# Mutating a nanobody against an ASCH domain-containing protein

An arginine sits in a surface loop of this target, offering a positive charge and hydrogen-bond donors to an approaching binder. The target is an ASCH domain-containing protein from Pseudomonadota, and the binder is a nanobody (VHH). Every structure and binding outcome here comes from computation, with nothing measured at the bench.

Target sequence: MADELGQLVLAGIKCATAGSVWSYESSGKGVPKPGDLSVVTDANDIPLCIIETVQVDVMPFSAVSEEFAATEGEGDGSLDYWRKVHVDFFTRECESSGRRFSQDMLLACERFRVVYPREAGTRTA

Starting nanobody: QVQLVESGGGLVQAGGSLRLSCAASGFDTSTVWMAWYRQAPGKEREWVAAISDDGGSTKYADSVKGRFTISRDNAKNTVYLQMNSLKPEDTAVYYCYVDLTGEYWGQGTQVTVSA

Numbering runs sequentially along each chain rather than following an antibody scheme. In the starting model, the nanobody's CDR3 meets that arginine, target Arg99. CDR1 lies against a helix carrying target Val21, Trp22 and Glu25, while CDR2 meets the strand around target Val58. The framework joins in too: Tyr37, Arg45 and Trp105 surround target Asp104, and Trp47 rests against target Met59 and Pro60.

All mutations are in the nanobody. Each trial is made from, and compared with, the best design so far, called the parent.

## Trial 1: Asp54 to Gly

Asp54, in CDR2, has no consistent contact with the target. Replacing it with glycine is predicted to be strongly deleterious. Gly54 makes no contact either, so the interface offers no direct explanation. The aspartate may help shape the loop, or supply favorable charge near target Lys33.

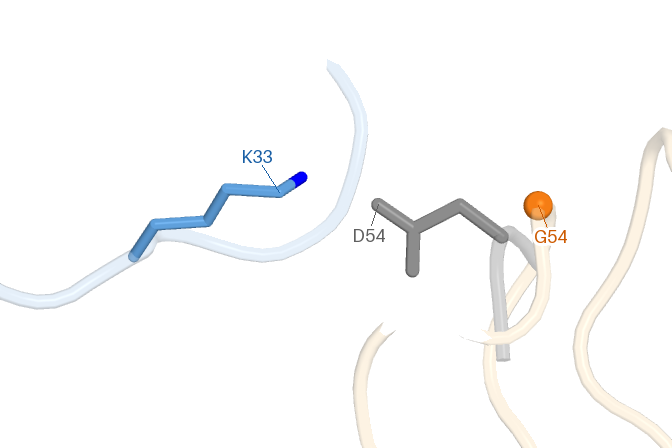
Asp54 to Gly beside target Lys33, with the old side chain in gray, the new residue in orange and the target in blue. Dashes in these pictures mark polar contacts in a single prediction; the text counts only contacts that most of the models share.

## Trial 2: Thr29 to Ser, Thr31 to Ser, Thr101 to Asn and Gly102 to Asn

In CDR1, Thr29 is clear of the target and Thr31 grazes target Glu25. In CDR3, Thr101 and Gly102 sit at the edge of target Arg99. The variant underperforms in silico. The replacements make the same marginal contacts, which leaves the loss unexplained and no single mutation to blame.

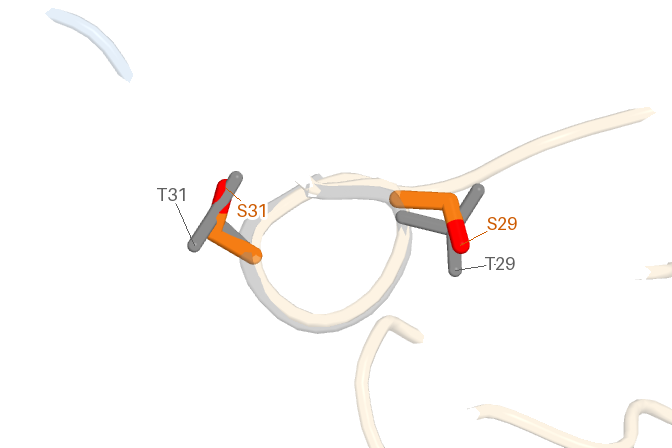
Thr31 to Ser and Thr29 to Ser, with no target residue near enough to show.

## Trial 3: Asp53 to Lys, Asp54 to Ser, Thr101 to Pro and Glu103 to Gly

Neither CDR2 aspartate holds a contact, Thr101 brushes target Arg99, and Glu103 in CDR3 hydrogen-bonds to target Ser102. Together the mutations are predicted to impair binding severely, and the complex cannot be modelled reliably. Stripping acidic groups and adding a lysine may be unfavorable near target Lys33 and Arg99, though the proline could also distort CDR3.

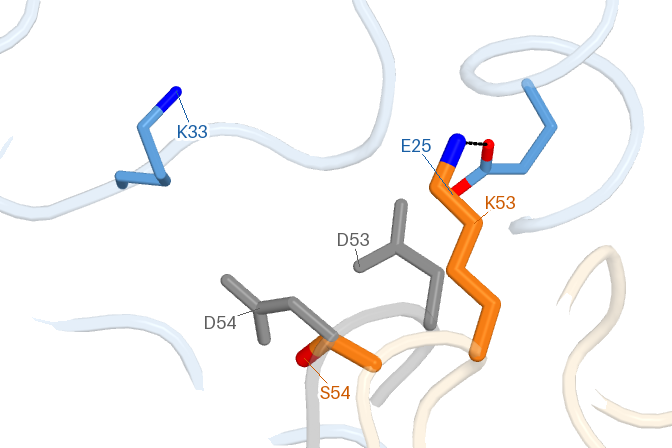
Asp53 to Lys and Asp54 to Ser, shown with target Glu25 and Lys33.

## Trial 4: Asp54 to Glu

This mutation lengthens the noncontacting Asp54 by one methylene and keeps its charge. It is predicted to be deleterious, though less so than glycine. Glu54 also stays off the target. Charge alone is apparently insufficient, and aspartate's short geometry may suit the CDR2 turn.

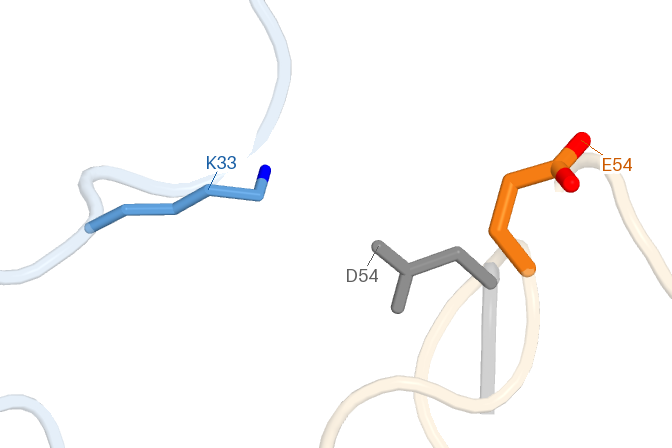
Asp54 to Glu, with target Lys33 nearby.

## Trial 5: Val32 to Ala

Val32, in CDR1, leans against target Glu25. Trimming it to alanine is predicted to destabilize the complex greatly, and no dependable binding pose emerges. A lone methyl may be too little to cover the helix or support the loop that carries the nanobody's Trp33.

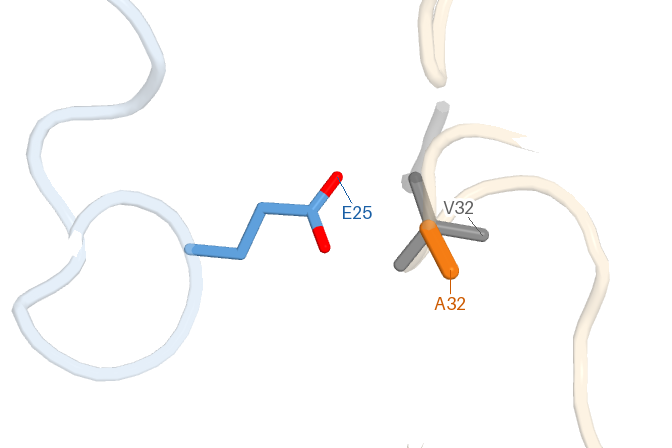
Val32 to Ala next to target Glu25.

## Trial 6: Thr101 to Asp

Thr101 makes only glancing contact with target Arg99. Aspartate here is predicted to improve binding. The contact stays slight and no salt bridge appears, so the likely benefit is a looser electrostatic attraction to the arginine. Asp101 is carried forward.

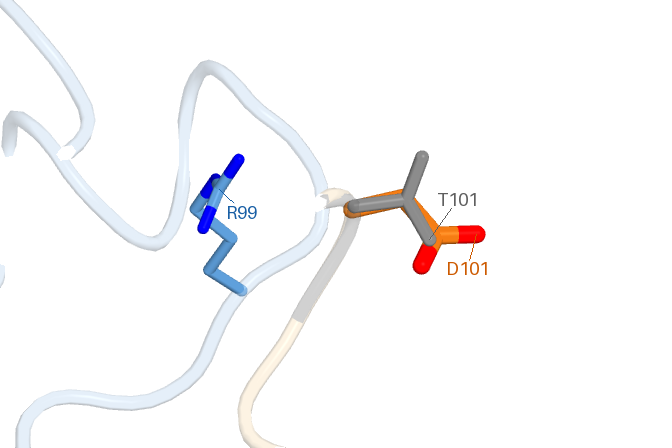
Thr101 to Asp beside target Arg99.

## Trial 7: Asp99 to Asn

The nanobody's Asp99, in CDR3, lies against target Trp22 and forms a salt bridge with target Arg99. The asparagine variant underperforms badly in silico, and its placement on the target becomes uncertain. Asparagine keeps the shape but drops the charge, which suggests that this parent leans heavily on the salt bridge.

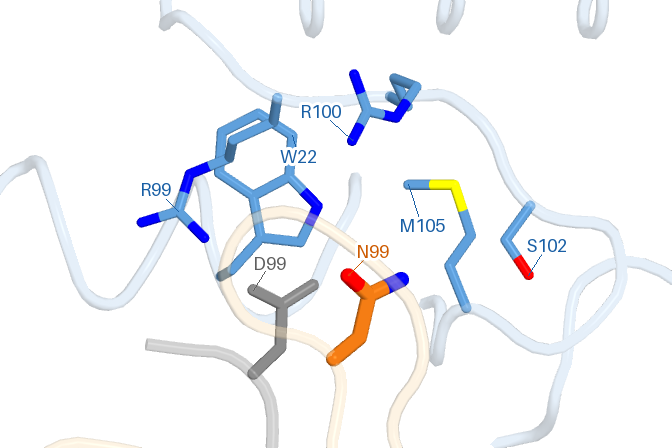
Nanobody Asp99 to Asn among target Trp22, Arg99, Arg100, Ser102 and Met105.

## Trial 8: Lys59 to Val

Lys59, in CDR2, hydrogen-bonds to the backbone of target Val56, forms a salt bridge with target Asp57 and lies along target Val58. Valine is predicted to be highly deleterious, leaving no trustworthy model of the complex. A short, branched side chain probably cannot reach along the strand, and it offers none of the polar bonds.

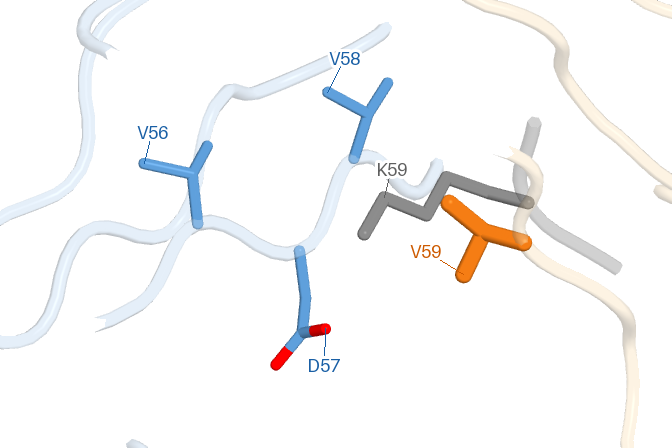
Lys59 to Val opposite target Val56, Asp57 and Val58.

## Trial 9: Val32 to Lys

Val32 rests against target Glu25, and lysine puts a long, basic side chain in its place. The mutation is predicted to be beneficial. Lys32 actually touches the glutamate only lightly, so the gain plausibly comes from opposite charges lying close together. Alanine would have supplied neither that attraction nor valine's bulk. Lys32 joins Asp101 in the parent.

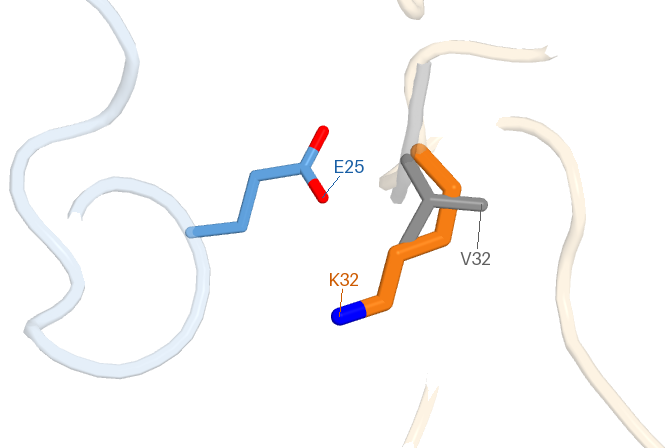
Val32 to Lys alongside target Glu25.

## Trial 10: Trp33 to Asn

Trp33, in CDR1, nestles against target Val21, Val31 and Val58, and its backbone hydrogen-bonds to target Glu25. Asparagine is predicted to impair binding drastically, with no convincing docked arrangement. The valines form a hydrophobic patch that an indole ring can cover and a small polar amide presumably cannot.

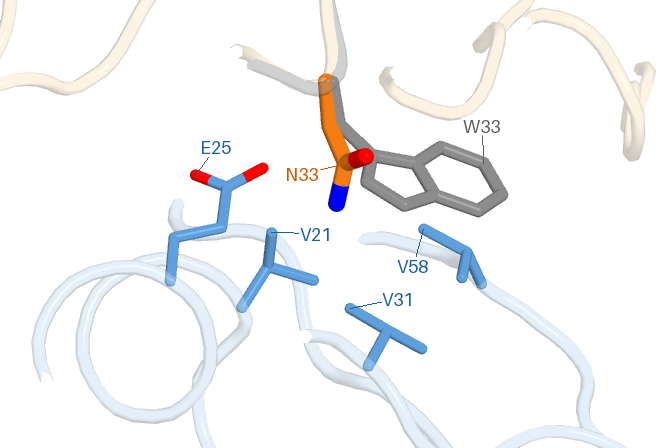
Trp33 to Asn, with the variant overlaid on the parent's pose, among target Val21, Glu25, Val31 and Val58.

## Trial 11: Lys32 to Val, Asp99 to Glu, Asp101 to Ser and Gly102 to Ser

Lys32 skims target Glu25. Asp99 contacts target Trp22 and pairs with target Arg99, which Asp101 and Gly102 only brush. This combination falls far below the parent in silico and yields no reliable pose. It undoes both earlier charge gains, and glutamate may be too long for position 99, but these effects cannot be separated.

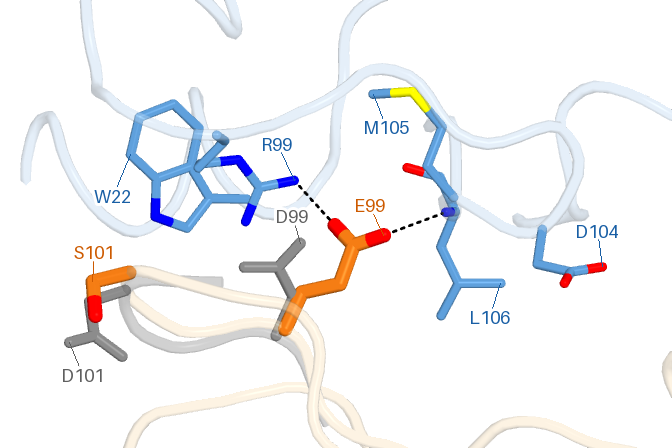
Nanobody Asp99 to Glu and Asp101 to Ser, with target Trp22, Arg99, Asp104, Met105 and Leu106.

## Trial 12: Ala35 to Ile

Ala35, at the end of CDR1, just reaches target Leu106. Isoleucine is predicted to destabilize the complex severely, and the model no longer settles on a binding mode. Although a larger hydrophobe seems a natural partner for leucine, there may be no room for it between the nanobody's Trp33, Trp47 and Tyr97.

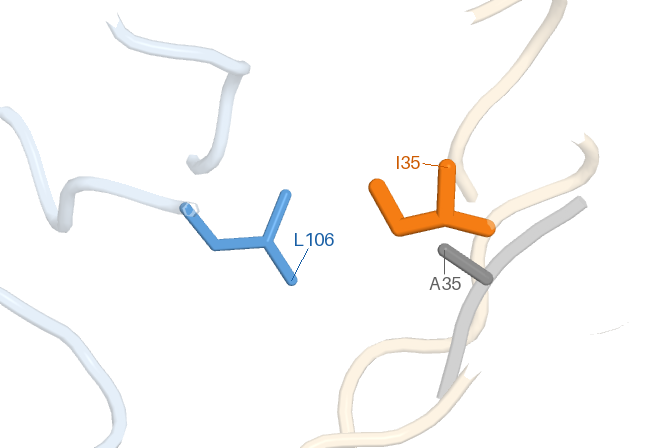
Ala35 to Ile facing target Leu106.

## Trial 13: Trp33 to His, Asp99 to Gly, Asp101 to Pro and Glu103 to Asp

Trp33 covers the target's valine patch, and Asp99 engages target Trp22 and Arg99. Asp101 grazes that arginine, while Glu103 hydrogen-bonds to target Ser102. The set is predicted to be strongly deleterious.

His33 keeps the valine contacts and the backbone bond, and adds a hydrogen bond to target Glu25. Asp103 trades its serine partner for a salt bridge with target Arg99. Ala35, Trp47 and Ala50 gain packing against target Leu106, Ala63 and Val58, respectively. However, Gly99 hardly reaches its former partners, Pro101 remains peripheral, and Lys59 loses its hold on target Val56 and Val58. The new contacts seemingly cannot make up for the smaller side chains and the loosened grip on the strand.

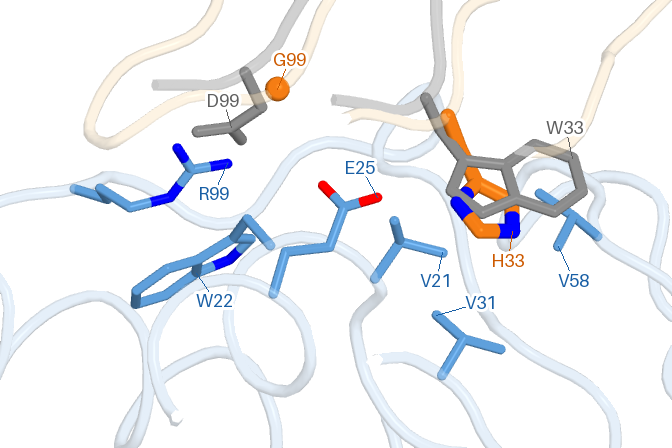
Nanobody Trp33 to His and Asp99 to Gly, with target Val21, Trp22, Glu25, Val31, Val58 and Arg99.

## Trial 14: Asp53 to Glu, Lys59 to Met, Asp99 to Asn and Gly102 to Gln

Asp53 is out of contact, and Lys59 binds the strand from target Val56 to Val58. Asp99 meets target Trp22 and Arg99, and Gly102 lies at the arginine's fringe. This variant outperforms the parent in silico, and all four mutations are carried forward.

Glu53 now brushes target Lys33, while Gln102 has no lasting contact. Met59 gives up the polar bonds but lies along target Asp57 and Val58, probably retaining the reach that valine lacked. Asn99 stays against target Trp22 and hydrogen-bonds to target Arg99.

Asp99 to Asn was very costly alone in trial 7, so its effect appears to depend on context, which now also includes Lys32. No single mutation can be credited with the gain.

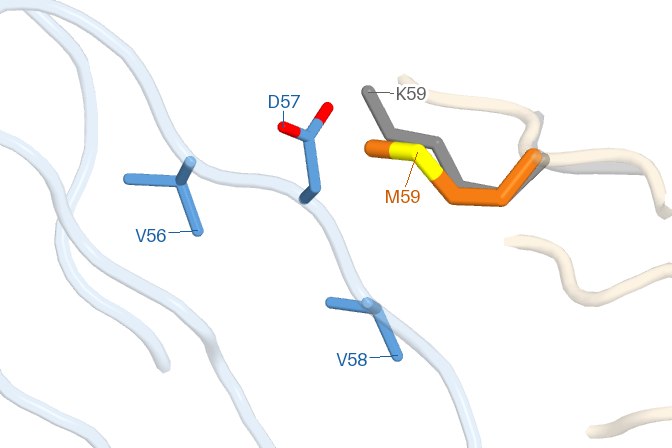
Lys59 to Met along target Val56, Asp57 and Val58.

## Trial 15: Lys32 to Val, Met59 to Lys, Asn99 to Asp and Asp101 to Ser

Lys32 and Asp101 lightly touch target Glu25 and Arg99, respectively. Met59 lies on the target strand, and Asn99 contacts target Trp22 and Arg99. The combined change is predicted to impair binding.

Val32 regains its packing, Lys59 and Asp99 recover their salt bridges, and Ser101 stays marginal. Restoring salt bridges therefore does not guarantee a better prediction. Losing the charges at positions 32 and 101 may outweigh them, though this trial does not isolate that.

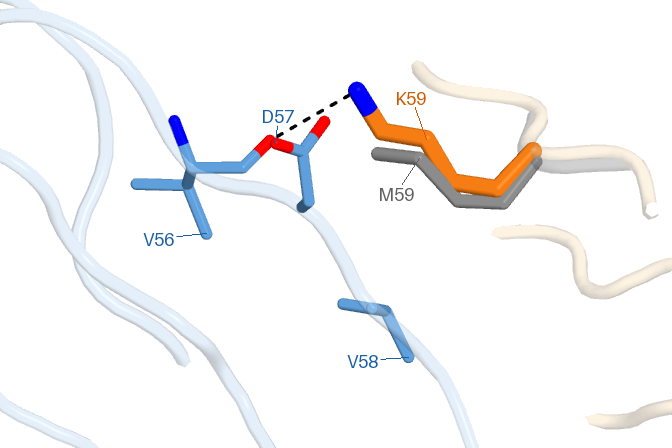
Met59 to Lys beside target Val56, Asp57 and Val58.

## Trial 16: Asp101 to Glu

Asp101 sits on the fringe of target Arg99. Glutamate is predicted to be neutral, so the parent keeps its aspartate. Glu101 makes the same faint contact, consistent with a position where charge matters more than exact length.

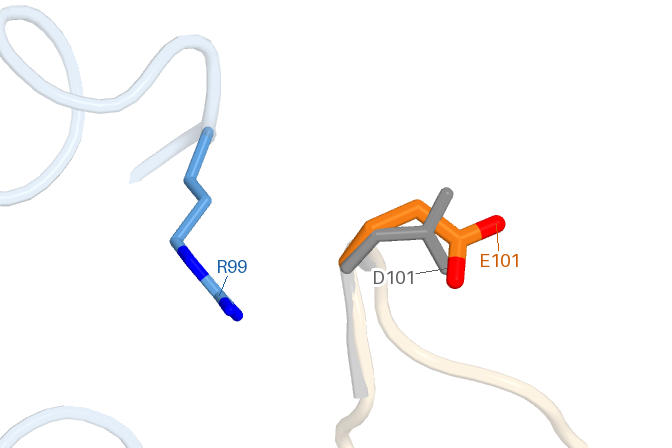
Asp101 to Glu near target Arg99.

## Trial 17: Ala35 to Ile

Ala35 still only grazes target Leu106 in the current parent. As in trial 12, isoleucine is predicted to be severely deleterious and gives no credible pose. The same result in two backgrounds strengthens the inference that space here is tight.

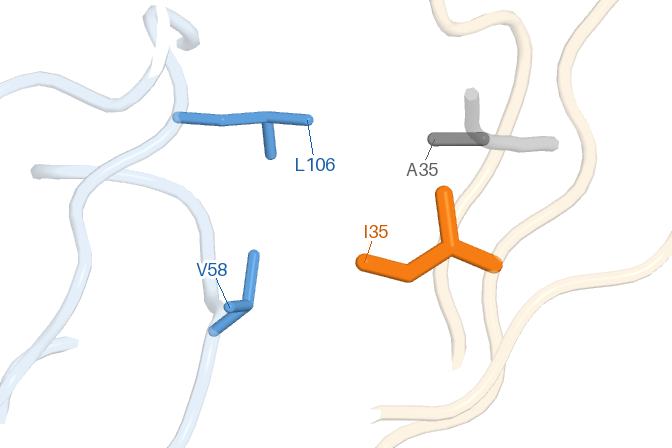
Ala35 to Ile with target Val58 and Leu106.

## Trial 18: Tyr97 to Asn

Tyr97, at the base of CDR3, presses against target Leu106. With asparagine, the design underperforms by a wide margin in silico. Asn97 makes no persistent target contact, probably because it is too short and polar to replace an aromatic ring against leucine.

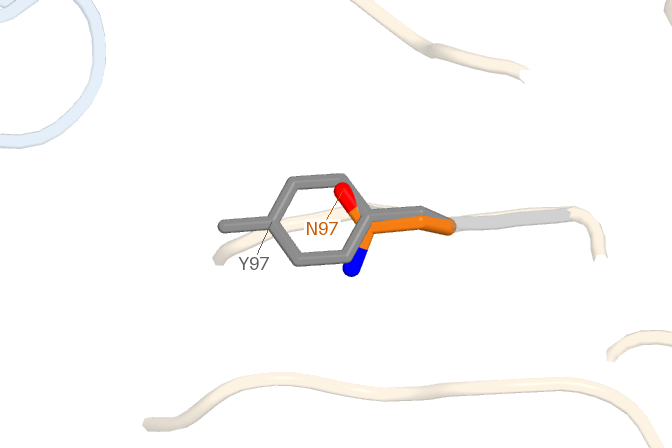
Tyr97 to Asn, with the parent overlaid on the variant's pose and no target residue close enough to draw.

## Trial 19: Thr31 to Lys

Thr31 skims target Glu25 from CDR1. Lysine leaves predicted binding essentially unchanged and is not kept. Lys31 remains peripheral, although neighboring Lys32 now forms a salt bridge with the glutamate. A second positive charge may add little where one is already present.

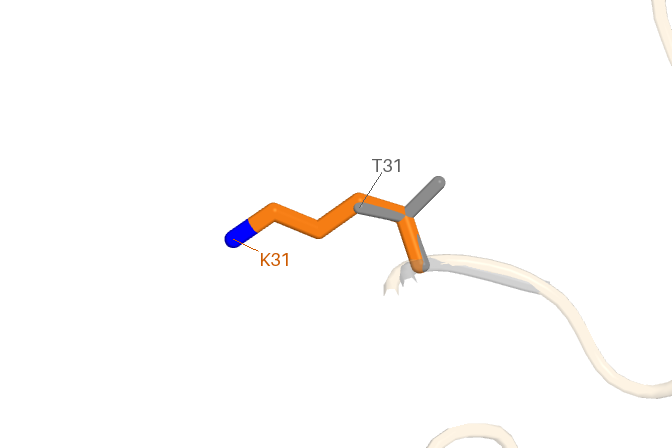
Thr31 to Lys, with no target residue within drawing range.

## The resulting design

The best design is the one from trial 14, which far outperforms the starting nanobody in silico and has a confidently modelled interface. It carries Val32 to Lys, Asp53 to Glu, Lys59 to Met, Asp99 to Asn, Thr101 to Asp and Gly102 to Gln.

Final nanobody: QVQLVESGGGLVQAGGSLRLSCAASGFDTSTKWMAWYRQAPGKEREWVAAISEDGGSTMYADSVKGRFTISRDNAKNTVYLQMNSLKPEDTAVYYCYVNLDQEYWGQGTQVTVSA

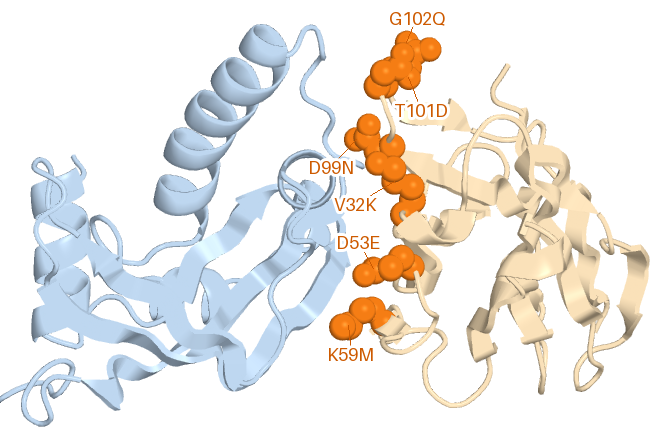
The final complex, with the target in pale blue, the nanobody in pale orange and the side chains that differ from the start as orange spheres.

## What this target wants from a binder

The predictions favor aromatic cover for the target's hydrophobic residues: Trp33 over target Val21, Val31 and Val58, and Tyr97 against target Leu106, with a small alanine at position 35. The framework contacts from Tyr37, Arg45 and Trp105 to target Asp104, and from Trp47 to target Met59 and Pro60, persist in the final model but were never tested by mutation.

Position 59 appears to need a long, unbranched side chain, either methionine or lysine. Position 99 suits a compact polar residue against target Trp22 and Arg99, with asparagine succeeding only alongside other changes. The backbone of Leu100 and the side chain of Glu103 add hydrogen bonds to target Arg99 and Ser102, respectively.

At the rim, the predictions favor complementary charge even without close contact: lysine at position 32 near target Glu25, and an acid at position 101 near target Arg99. They argue against replacing the aromatics with small polar residues, enlarging Ala35, shortening the side chains at 32 or 59, or changing Asp54, which matters in these models despite having no consistent contact with the target.